User: How can a nanobody grip a mostly helical surface where nonpolar patches sit among acidic and basic side chains? The target is an HTH arsR-type domain-containing protein from Planctomycetota.

Target: MNKCSHSYTETIFDMEMLLYKKQAAMAKAIGHPIRIAALEFVAGGEQCVCDIAEAVGTERSNLSKHLSVMVNAGVLASRKDGLKVMYRVKTPCVVRFLDCLKDCLKEQAAEQRKILDAMG

Starting nanobody: QVKLEESGGGLVQAGGSLRLSCAASGSTDRIYKMGWFRQAPGKEREFVADIYLNLDYTYYADSVKGRFTIYRDNYKNTVYLQMNSLKPEDTAVYYCNAKPLGSIGSYWGQGTQVTVSS

Folding the sequences together gives this model.
């Protein structure tokens, strides 16, 4: 139906930009050292905010702000368990993405070592 | 310290099946992911499959997707790789791998040989 001058190419671009915005939001949600550390800890199983704060080494109030960012982005989910708030991984593929980044860092370090060894 | 023991390898004809097992022992409470890699003669070790023990999440290399299934038993310390519709190119030494929280490194098993004859 050609009822408006809107082109098919413009429609496709608008849909792809919306996807890019959603991808960017998810990436921003994990783009902080505290949030990466918290996510890795919770990847070992559901955890209360107190235990996460201890493992990450930050104050509970600061951690709660970071956890909210990840919940709002759909990376973590929370639930109340009595007086505790529990956090679990909602999107496991994000944890795998972080594992891929670790592998990349490991490869970069190994290549640097080969260069240094060749110089000796 | 975590120790990994693989078992279940052997010789099988193409189209056949094998089930590999990896039993983890020692300080296993911080292991969040276990998986399988394989290495054929003259080739680099390659990823096969893994399982996130506490996330109910598995992932497969494209070359084995649909033929291999990774799963764990109720005890959390043993992971299995069910290998169906085996092909000669699946011939390799299969290594178990386990990753602990808060580390860039991992634990490796000694490997178990899988040989698929045509």
């Amino acid at each position: 139906m050609n009822k408006c001058s809107h082109s098919y190419t413009e429609t496709i671009f608008d849909m792809e930009m919306l996807l890019y915005k959603k991808q960017a939001a998810m990436a921003k949600a994990i783009g902080h050292p505290i949030r990466i550390a918290a996510l890795e800890f919770v990847a070992g199983g559901e955890q209360c905010v107190c235990d996460i704060a201890e493992a990450v080494g930050t104050e509970r109030s600061n951690l709660s702000k970071h956890l909210s960012v990840m919940v709002n982005a759909g990376v973590l989910a929370s639930r109340k368990d009595g007086l505790k708030v529990m956090y679990r991984v909602k999107t496991p593929c994000v944890v795998r993405f972080l594992d891929c980044l670790k592998d990349c860092l490991k490869e970069q370090a190994a290549e640097q070592r080969k260069i240094l060894d060749a110089m000796g | 310290q975590v120790k990994l023991e693989e078992s279940g390898g052997g010789l099988v004809q193409a189209g056949g099946s094998l089930r590999l097992s990896c039993a983890a022992s020692g300080s296993t409470d911080r292991i969040y992911k276990m998986g399988w890699f394989r290495q054929a003669p003259g080739k680099e070790r390659e990823f096969v499959a893994d399982i996130y023990l506490n996330l109910d999440y598995t992932y497969y290399a494209d070359s084995v997707k649909g033929r291999f299934t990774i799963y764990r038993d109720n005890y959390k310390n043993t992971v299995y790789l069910q290998m169906n519709s085996l092909k000669p190119e699946d011939t390799a030494v299969y290594y178990c791998n386990a990753k602990p929280l808060g580390s860039i490194g991992s634990y490796w098993g000694q490997g178990t040989q899988v040989t698929v004859s045509s």

Advisor: It must cover those patches while giving nearby charges suitable partners. Every structure and outcome discussed here is computed, not measured. Numbering runs sequentially along each chain, without an antibody scheme.

User: What does Y32V+K33F+L55F+Y59N do to the binder? Tyr32 hydrogen-bonds to target Asp99, and Lys33 forms a salt bridge with it. Leu55 touches target Ala43, Val89, Pro92 and Val95, and Tyr59 touches target Arg96.

Advisor: The predicted effect is strongly negative. No reliable binding pose emerges, and no single substitution can be blamed.

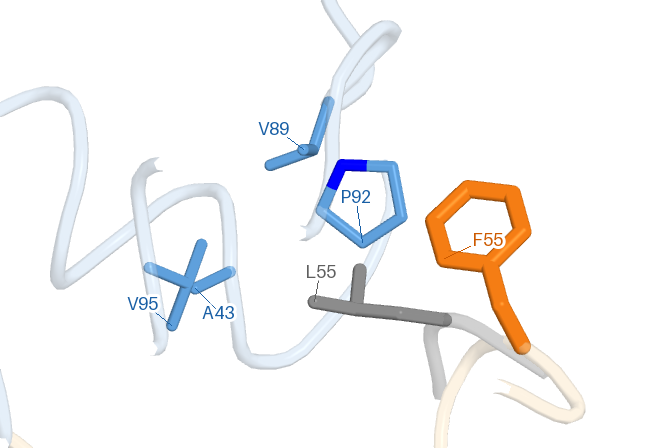
L55F beside target Ala43, Val89, Pro92 and Val95, with the old side chain gray, the new orange and the target blue. Only one of the repeated predictions is pictured each time, with dashes for its possible hydrogen bonds; the description keeps to bonds found in a majority of the models.

User: And D50W+L101Y? Asp50 in CDR2 forms a salt bridge with target Arg96, while Leu101 in CDR3 rests against target Glu40 and Gly44.

Advisor: This variant is far inferior by the score. Its placement is uncertain, but losing a charge pair and adding bulk could both hurt.

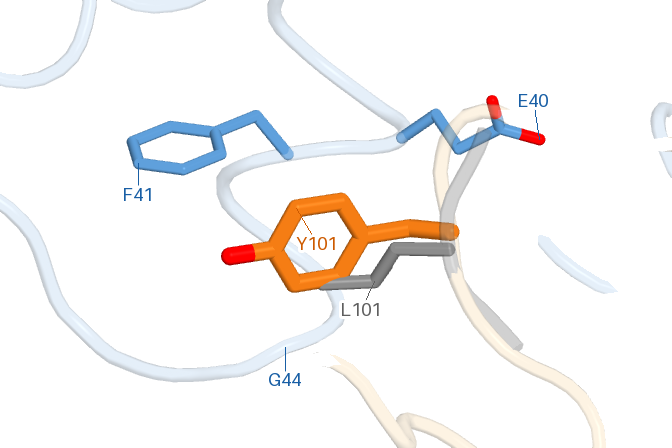
L101Y with target Glu40, Phe41 and Gly44.

User: What about Y52H+G102N? Tyr52 in CDR2 lies against target Val95 and Arg96 and hydrogen-bonds to Asp99. Binder Gly102 grazes target Glu40.

Advisor: It is much less likely to bind, by the model, and has no dependable pose. Histidine may be too short to replace tyrosine, though either substitution could be responsible.

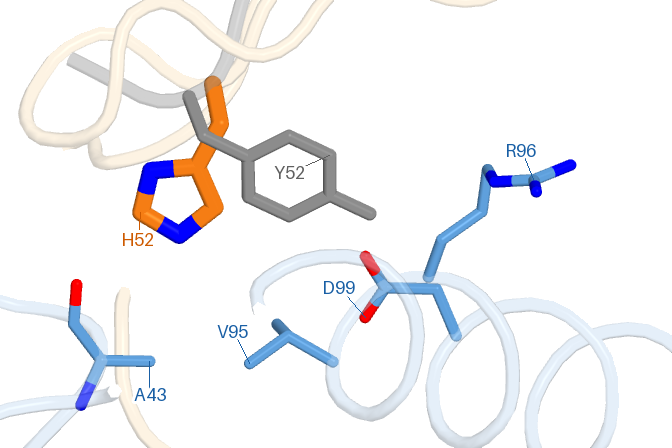
Y52H with target Ala43, Val95, Arg96 and Asp99.

User: How does Y32F+Y57F+G102D+G105I fare? Tyr32 bonds to target Asp99, and Tyr57 covers target Pro92, Cys93 and Arg96. The glycines brush target Glu40 and Lys106, respectively.

Advisor: It brings a large predicted loss. Without a trustworthy pose, the missing hydroxyls and the replaced glycines all remain suspects.

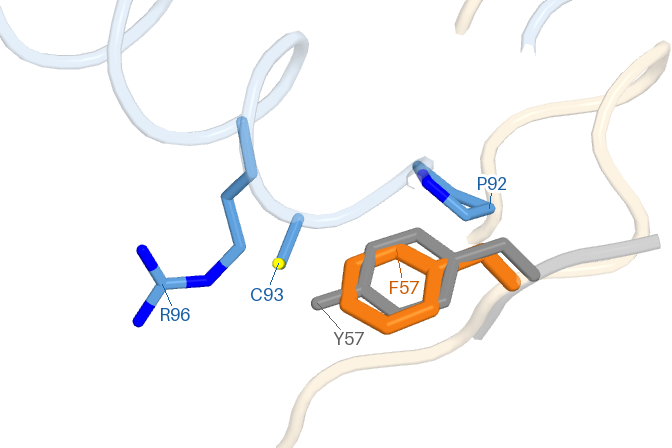
Y57F with target Pro92, Cys93 and Arg96.

User: What does Y32M do alone, replacing the CDR1 tyrosine that touches and hydrogen-bonds to target Asp99?

Advisor: The predicted effect is negative. Methionine only skims target Ala43, Val95 and Asp99, and the vanished hydrogen bond probably matters.

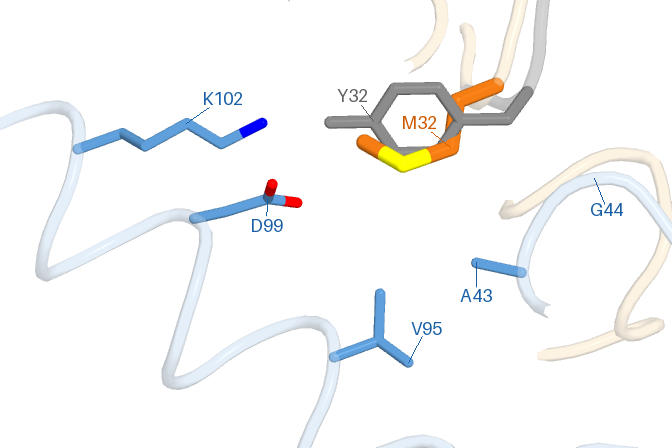
Y32M with target Ala43, Gly44, Val95, Asp99 and Lys102.

User: And Y32I, at that same partner of target Asp99?

Advisor: It is inferior to the starting design by the score. Isoleucine makes only glancing contact with target Ala43 and Gly44, suggesting that nonpolar bulk cannot replace tyrosine's reach and hydroxyl.

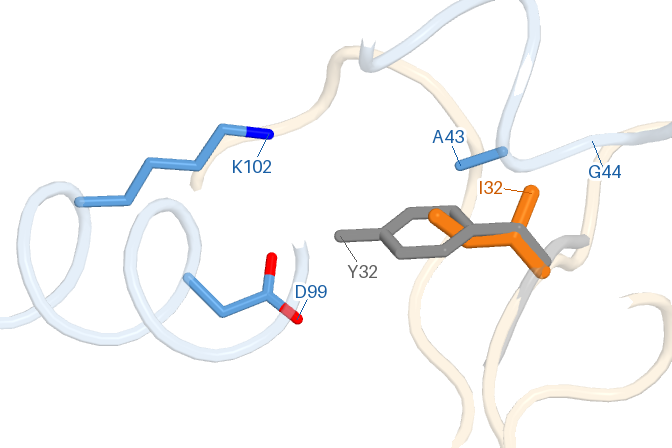
Y32I with target Ala43, Gly44, Asp99 and Lys102.

User: What about L101I+S106D in CDR3? Leu101 touches target Glu40 and Gly44, while binder Ser106 has no lasting contact.

Advisor: This is a predicted gain, and it becomes the best design so far, on which the next variant builds. Ile101 settles against target Phe41, and Asp106 forms a salt bridge with target Lys106. Either the nonpolar contact or the charge pairing could account for it.

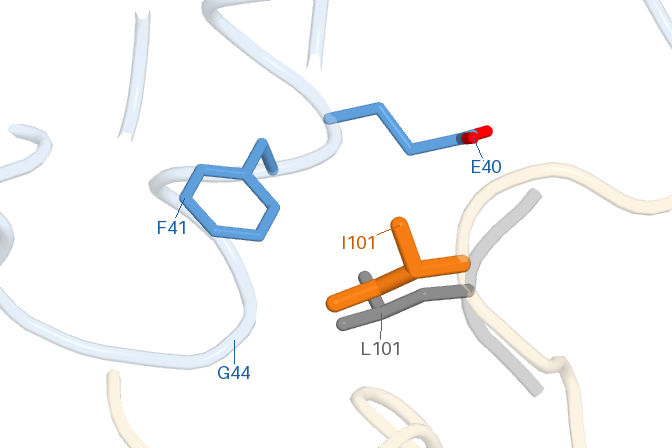
L101I with target Glu40, Phe41 and Gly44.

User: What happens with Y59S, where the CDR2 ring leans on target Arg96?

Advisor: The variant is less likely to bind, by the model. Serine hydrogen-bonds to that arginine, but apparently this does not repay the lost packing.

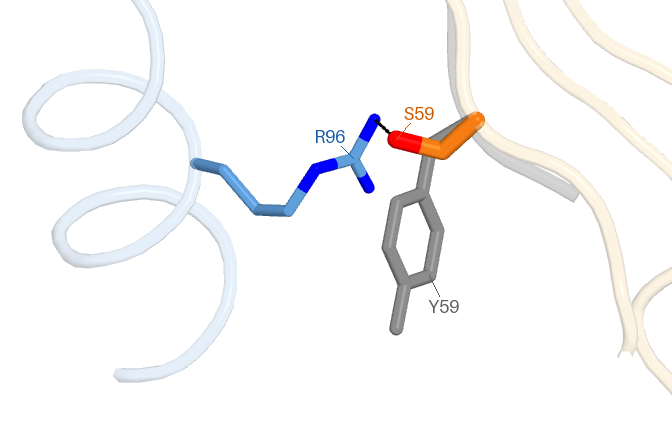
Y59S with target Arg96.

User: And P100V? Pro100 in CDR3 makes no consistent contact with the target.

Advisor: The predicted effect is positive, so Val100 joins the best design so far. It has no stable contact either, though Tyr32 gains a hydrogen bond to target Glu40 and Ile104 stops packing against target Lys106. Removing proline's backbone constraint may let the loop settle differently.

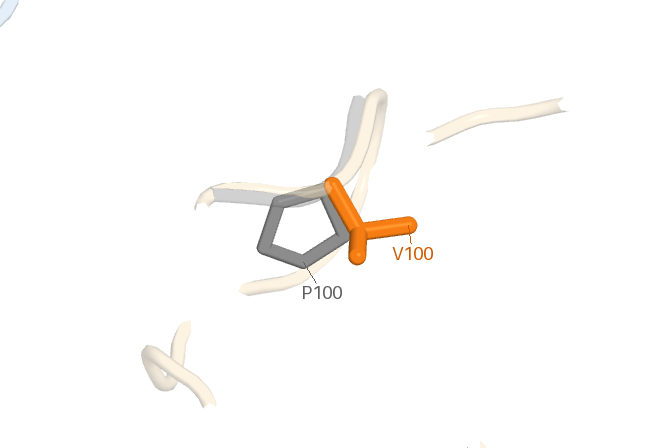
P100V, with no target residue near enough to draw.

User: How about K99R? Binder Lys99 touches target Asp99, pairs with target Asp103 and sits near target Lys106.

Advisor: The prediction is essentially unchanged, so lysine stays. Arginine forms salt bridges with both aspartates but lies near target Lys102 and Lys106, so attraction and repulsion may cancel.

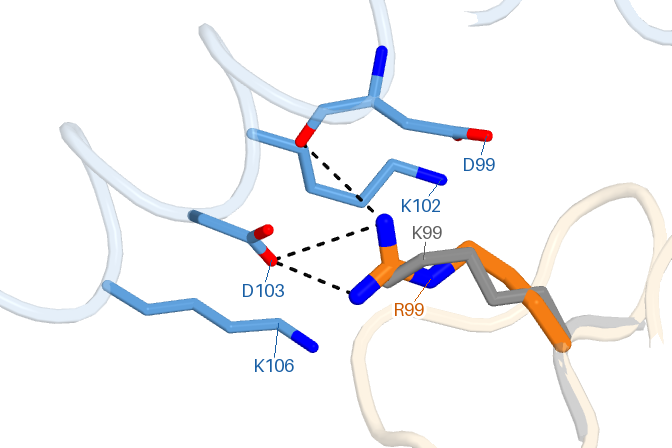
K99R with target Asp99, Lys102, Asp103 and Lys106.

User: What of Y59H+I101F+G102E+D106G? Tyr59 touches target Arg96, and Ile101 touches target Glu40 and Phe41. The Gly102 backbone bonds to target Glu40, and Asp106 pairs with target Lys106.

Advisor: The predicted loss is large, with no convincing pose. Removing a salt bridge and placing an acid near target Glu40 are plausible causes, neither tested alone.

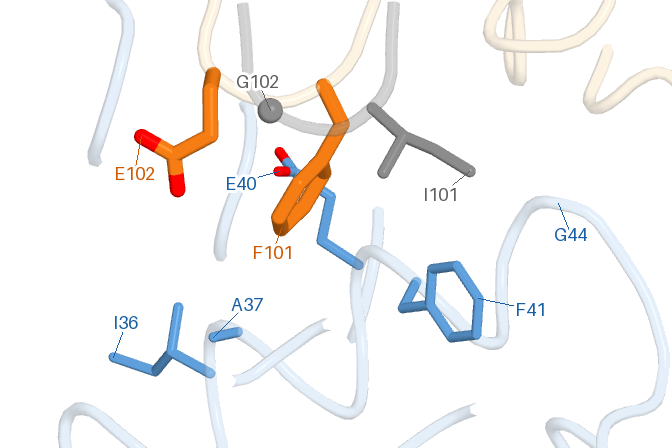
I101F+G102E, overlaid on the earlier design's pose, with target Ile36, Ala37, Glu40, Phe41 and Gly44.

User: And K33N+Y59L+I104F+G105D? Lys33 pairs with target Asp99 but sits near target Arg96, which Tyr59 touches. The Ile104 backbone bonds to target Lys106, which Gly105 grazes.

Advisor: It is superior by the score and becomes the best design so far. Phe104 keeps the backbone bond and lies against target Lys102, Leu105 and Lys106. Leu59 still touches target Arg96, Asn33 has no regular contact, and Asp105 only brushes target Lys106.

The ring plausibly suits the leucine and the lysines' hydrocarbon stems, and removing Lys33 may ease repulsion, but the credit cannot be divided. Some contacts also disappear, including Tyr32's bond to target Glu40 and Lys99's bridge to target Asp103.

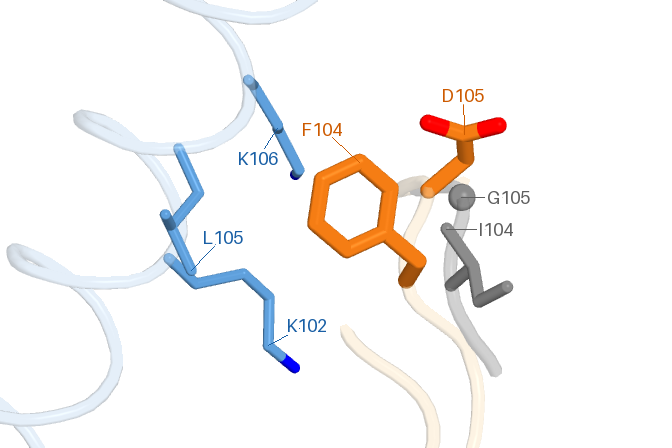
I104F+G105D with target Lys102, Leu105 and Lys106.

User: What does Y52F do? Tyr52 still touches target Val95 and Arg96 and hydrogen-bonds to Asp99.

Advisor: By the model, binding becomes much less likely. Phenylalanine keeps the ring contacts but loses the hydrogen bond, while binder Asn54 and Leu55 shed some packing. Since only the hydroxyl is removed, its bond to target Asp99 probably anchors this loop.

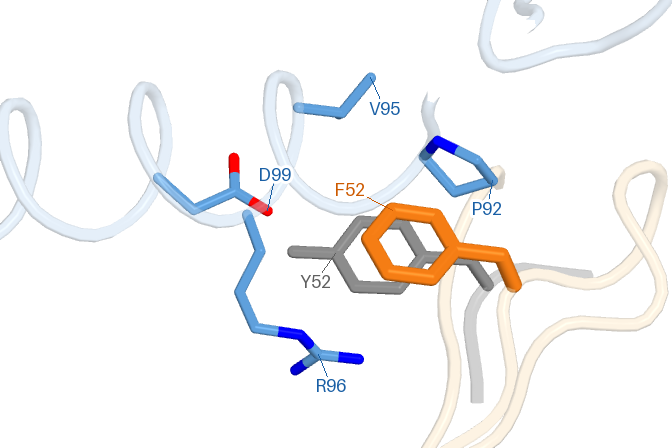
Y52F with target Pro92, Val95, Arg96 and Asp99.

User: And Y52E+L59W, replacing that tyrosine and the leucine resting on target Arg96?

Advisor: The predicted effect is sharply negative, and the binder cannot be placed reliably. Glutamate removes the ring and may repel target Asp99, while tryptophan's share is unknown.

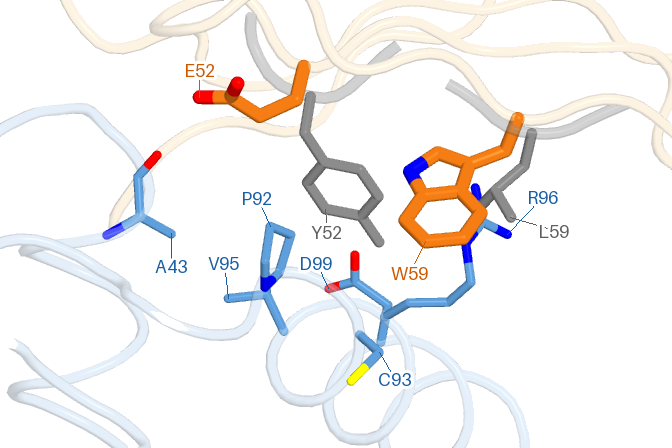
Y52E+L59W with target Ala43, Pro92, Cys93, Val95, Arg96 and Asp99.

User: How does N54Q fare? Asn54 in CDR2 lies against target Gly44 and Gly45.

Advisor: It is about level by the score, and asparagine stays. Glutamine touches the same glycines, so the longer amide seems tolerated, although Leu55 loses packing against target Ala43 and Val95.

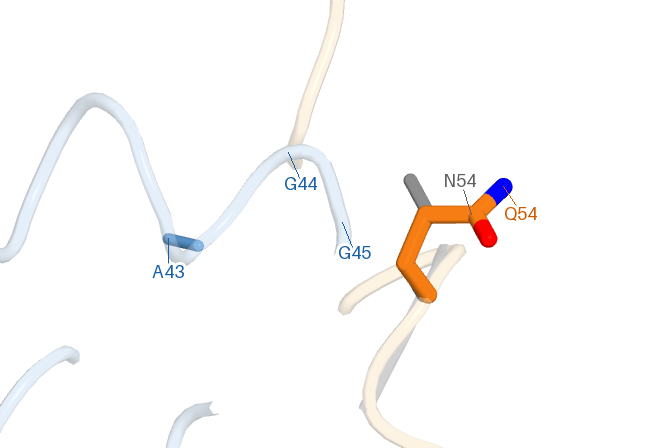
N54Q with target Ala43, Gly44 and Gly45.

User: What about R30H+L55I+Y57W+G102Q? Arg30 grazes target Phe41, and Leu55 contacts target Ala43, Val89, Pro92 and Val95. Tyr57 covers target Pro92 and Cys93, and the Gly102 backbone bonds to target Glu40.

Advisor: A large predicted loss follows. His30 remains peripheral, Trp57 adds contact with target Arg96, and Gln102 adds a bond to the backbone of target Ala55. However, Ile55 loses target Ala43 and Val95. Its branching near the backbone may fit this patch poorly, though that substitution is not isolated.

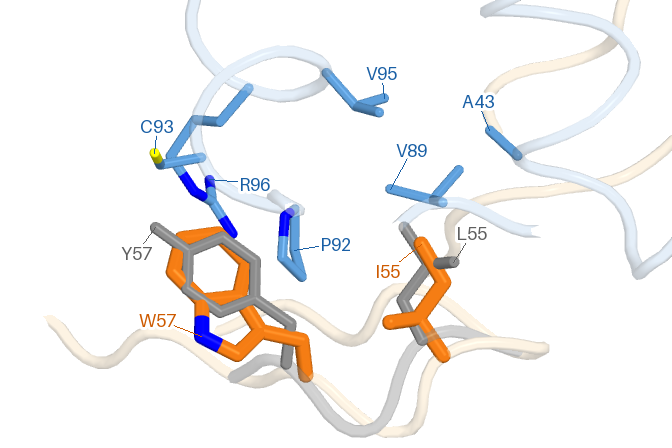
L55I+Y57W with target Ala43, Val89, Pro92, Cys93, Val95 and Arg96.

User: And Y52G+V100A+I101R+F104L? Tyr52 engages target Val95, Arg96 and Asp99, and Val100 skims target Glu40. Ile101 touches target Glu40 and Phe41, while Phe104 covers target Lys102, Leu105 and Lys106.

Advisor: By the score it is far inferior, and no credible pose appears. Losing Tyr52 might suffice, given Y52F, but the other substitutions may contribute.

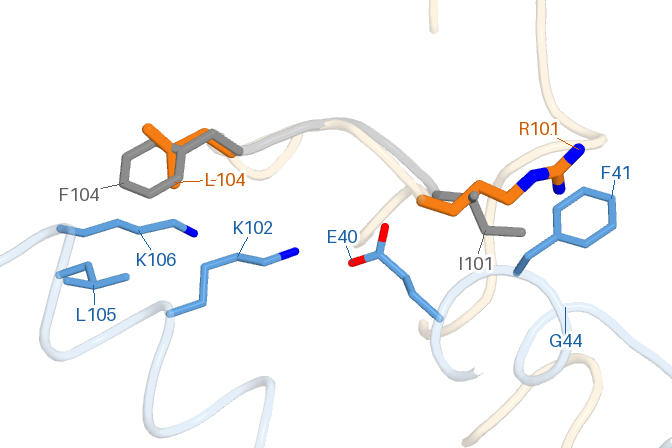
F104L+I101R, overlaid on the earlier design's pose, with target Glu40, Phe41, Gly44, Lys102, Leu105 and Lys106.

User: What does Y32R do? Tyr32 now touches target Glu40, Ala43 and Asp99, hydrogen-bonding to the aspartate.

Advisor: The predicted effect is strongly negative. Arg32 forms a salt bridge with target Asp99, but binder Asp50 loses its bridge to target Arg96, and binder Leu55 and Phe104 lose some packing. An attractive local pairing seems to disturb the wider fit.

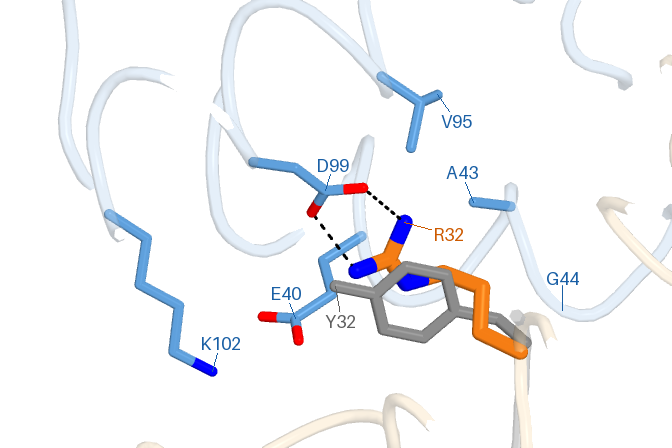
Y32R with target Glu40, Ala43, Gly44, Val95, Asp99 and Lys102.

User: Which design is best overall?

Advisor: The one carrying K33N+Y59L+P100V+L101I+I104F+G105D+S106D. By the model, it is far more likely to bind than the start, and its interface is confidently predicted.

Final sequence: QVKLEESGGGLVQAGGSLRLSCAASGSTDRIYNMGWFRQAPGKEREFVADIYLNLDYTLYADSVKGRFTIYRDNYKNTVYLQMNSLKPEDTAVYYCNAKVIGSFDDYWGQGTQVTVSS

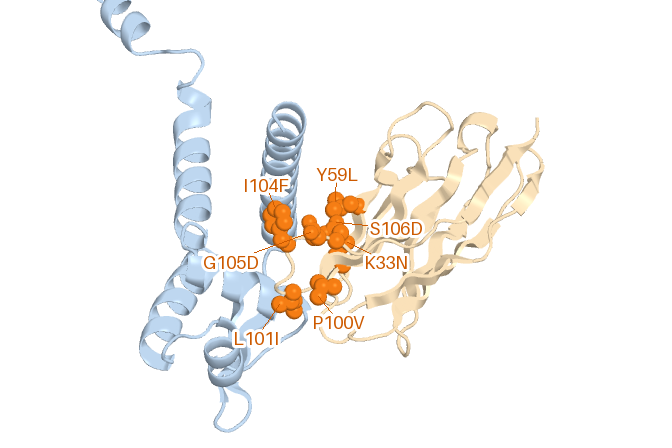
The whole final complex, with the target pale blue, the binder pale orange and side chains differing from the start as orange spheres.

User: So what does this target want from a binder?

Advisor: The predictions favor tyrosines at binder positions 32 and 52, both hydrogen-bonding to target Asp99. Single substitutions support these most directly.

Around them, the favored design places nonpolar side chains: Leu55 on the patch around target Val89 and Val95, Ile101 on target Phe41, and Phe104 by target Leu105. Tyr57 covers target Pro92 and Cys93, and position 59 offers bulk against target Arg96. Binder acids at 50 and 106 pair with target Arg96 and Lys106. Most of these preferences are less certain because they come from combined substitutions. Valine is preferred to proline at binder position 100, and either amide serves at 54.

The predictions argue against replacing either central tyrosine, shrinking position 59 to serine, or pursuing a new salt bridge at the expense of the surrounding contacts.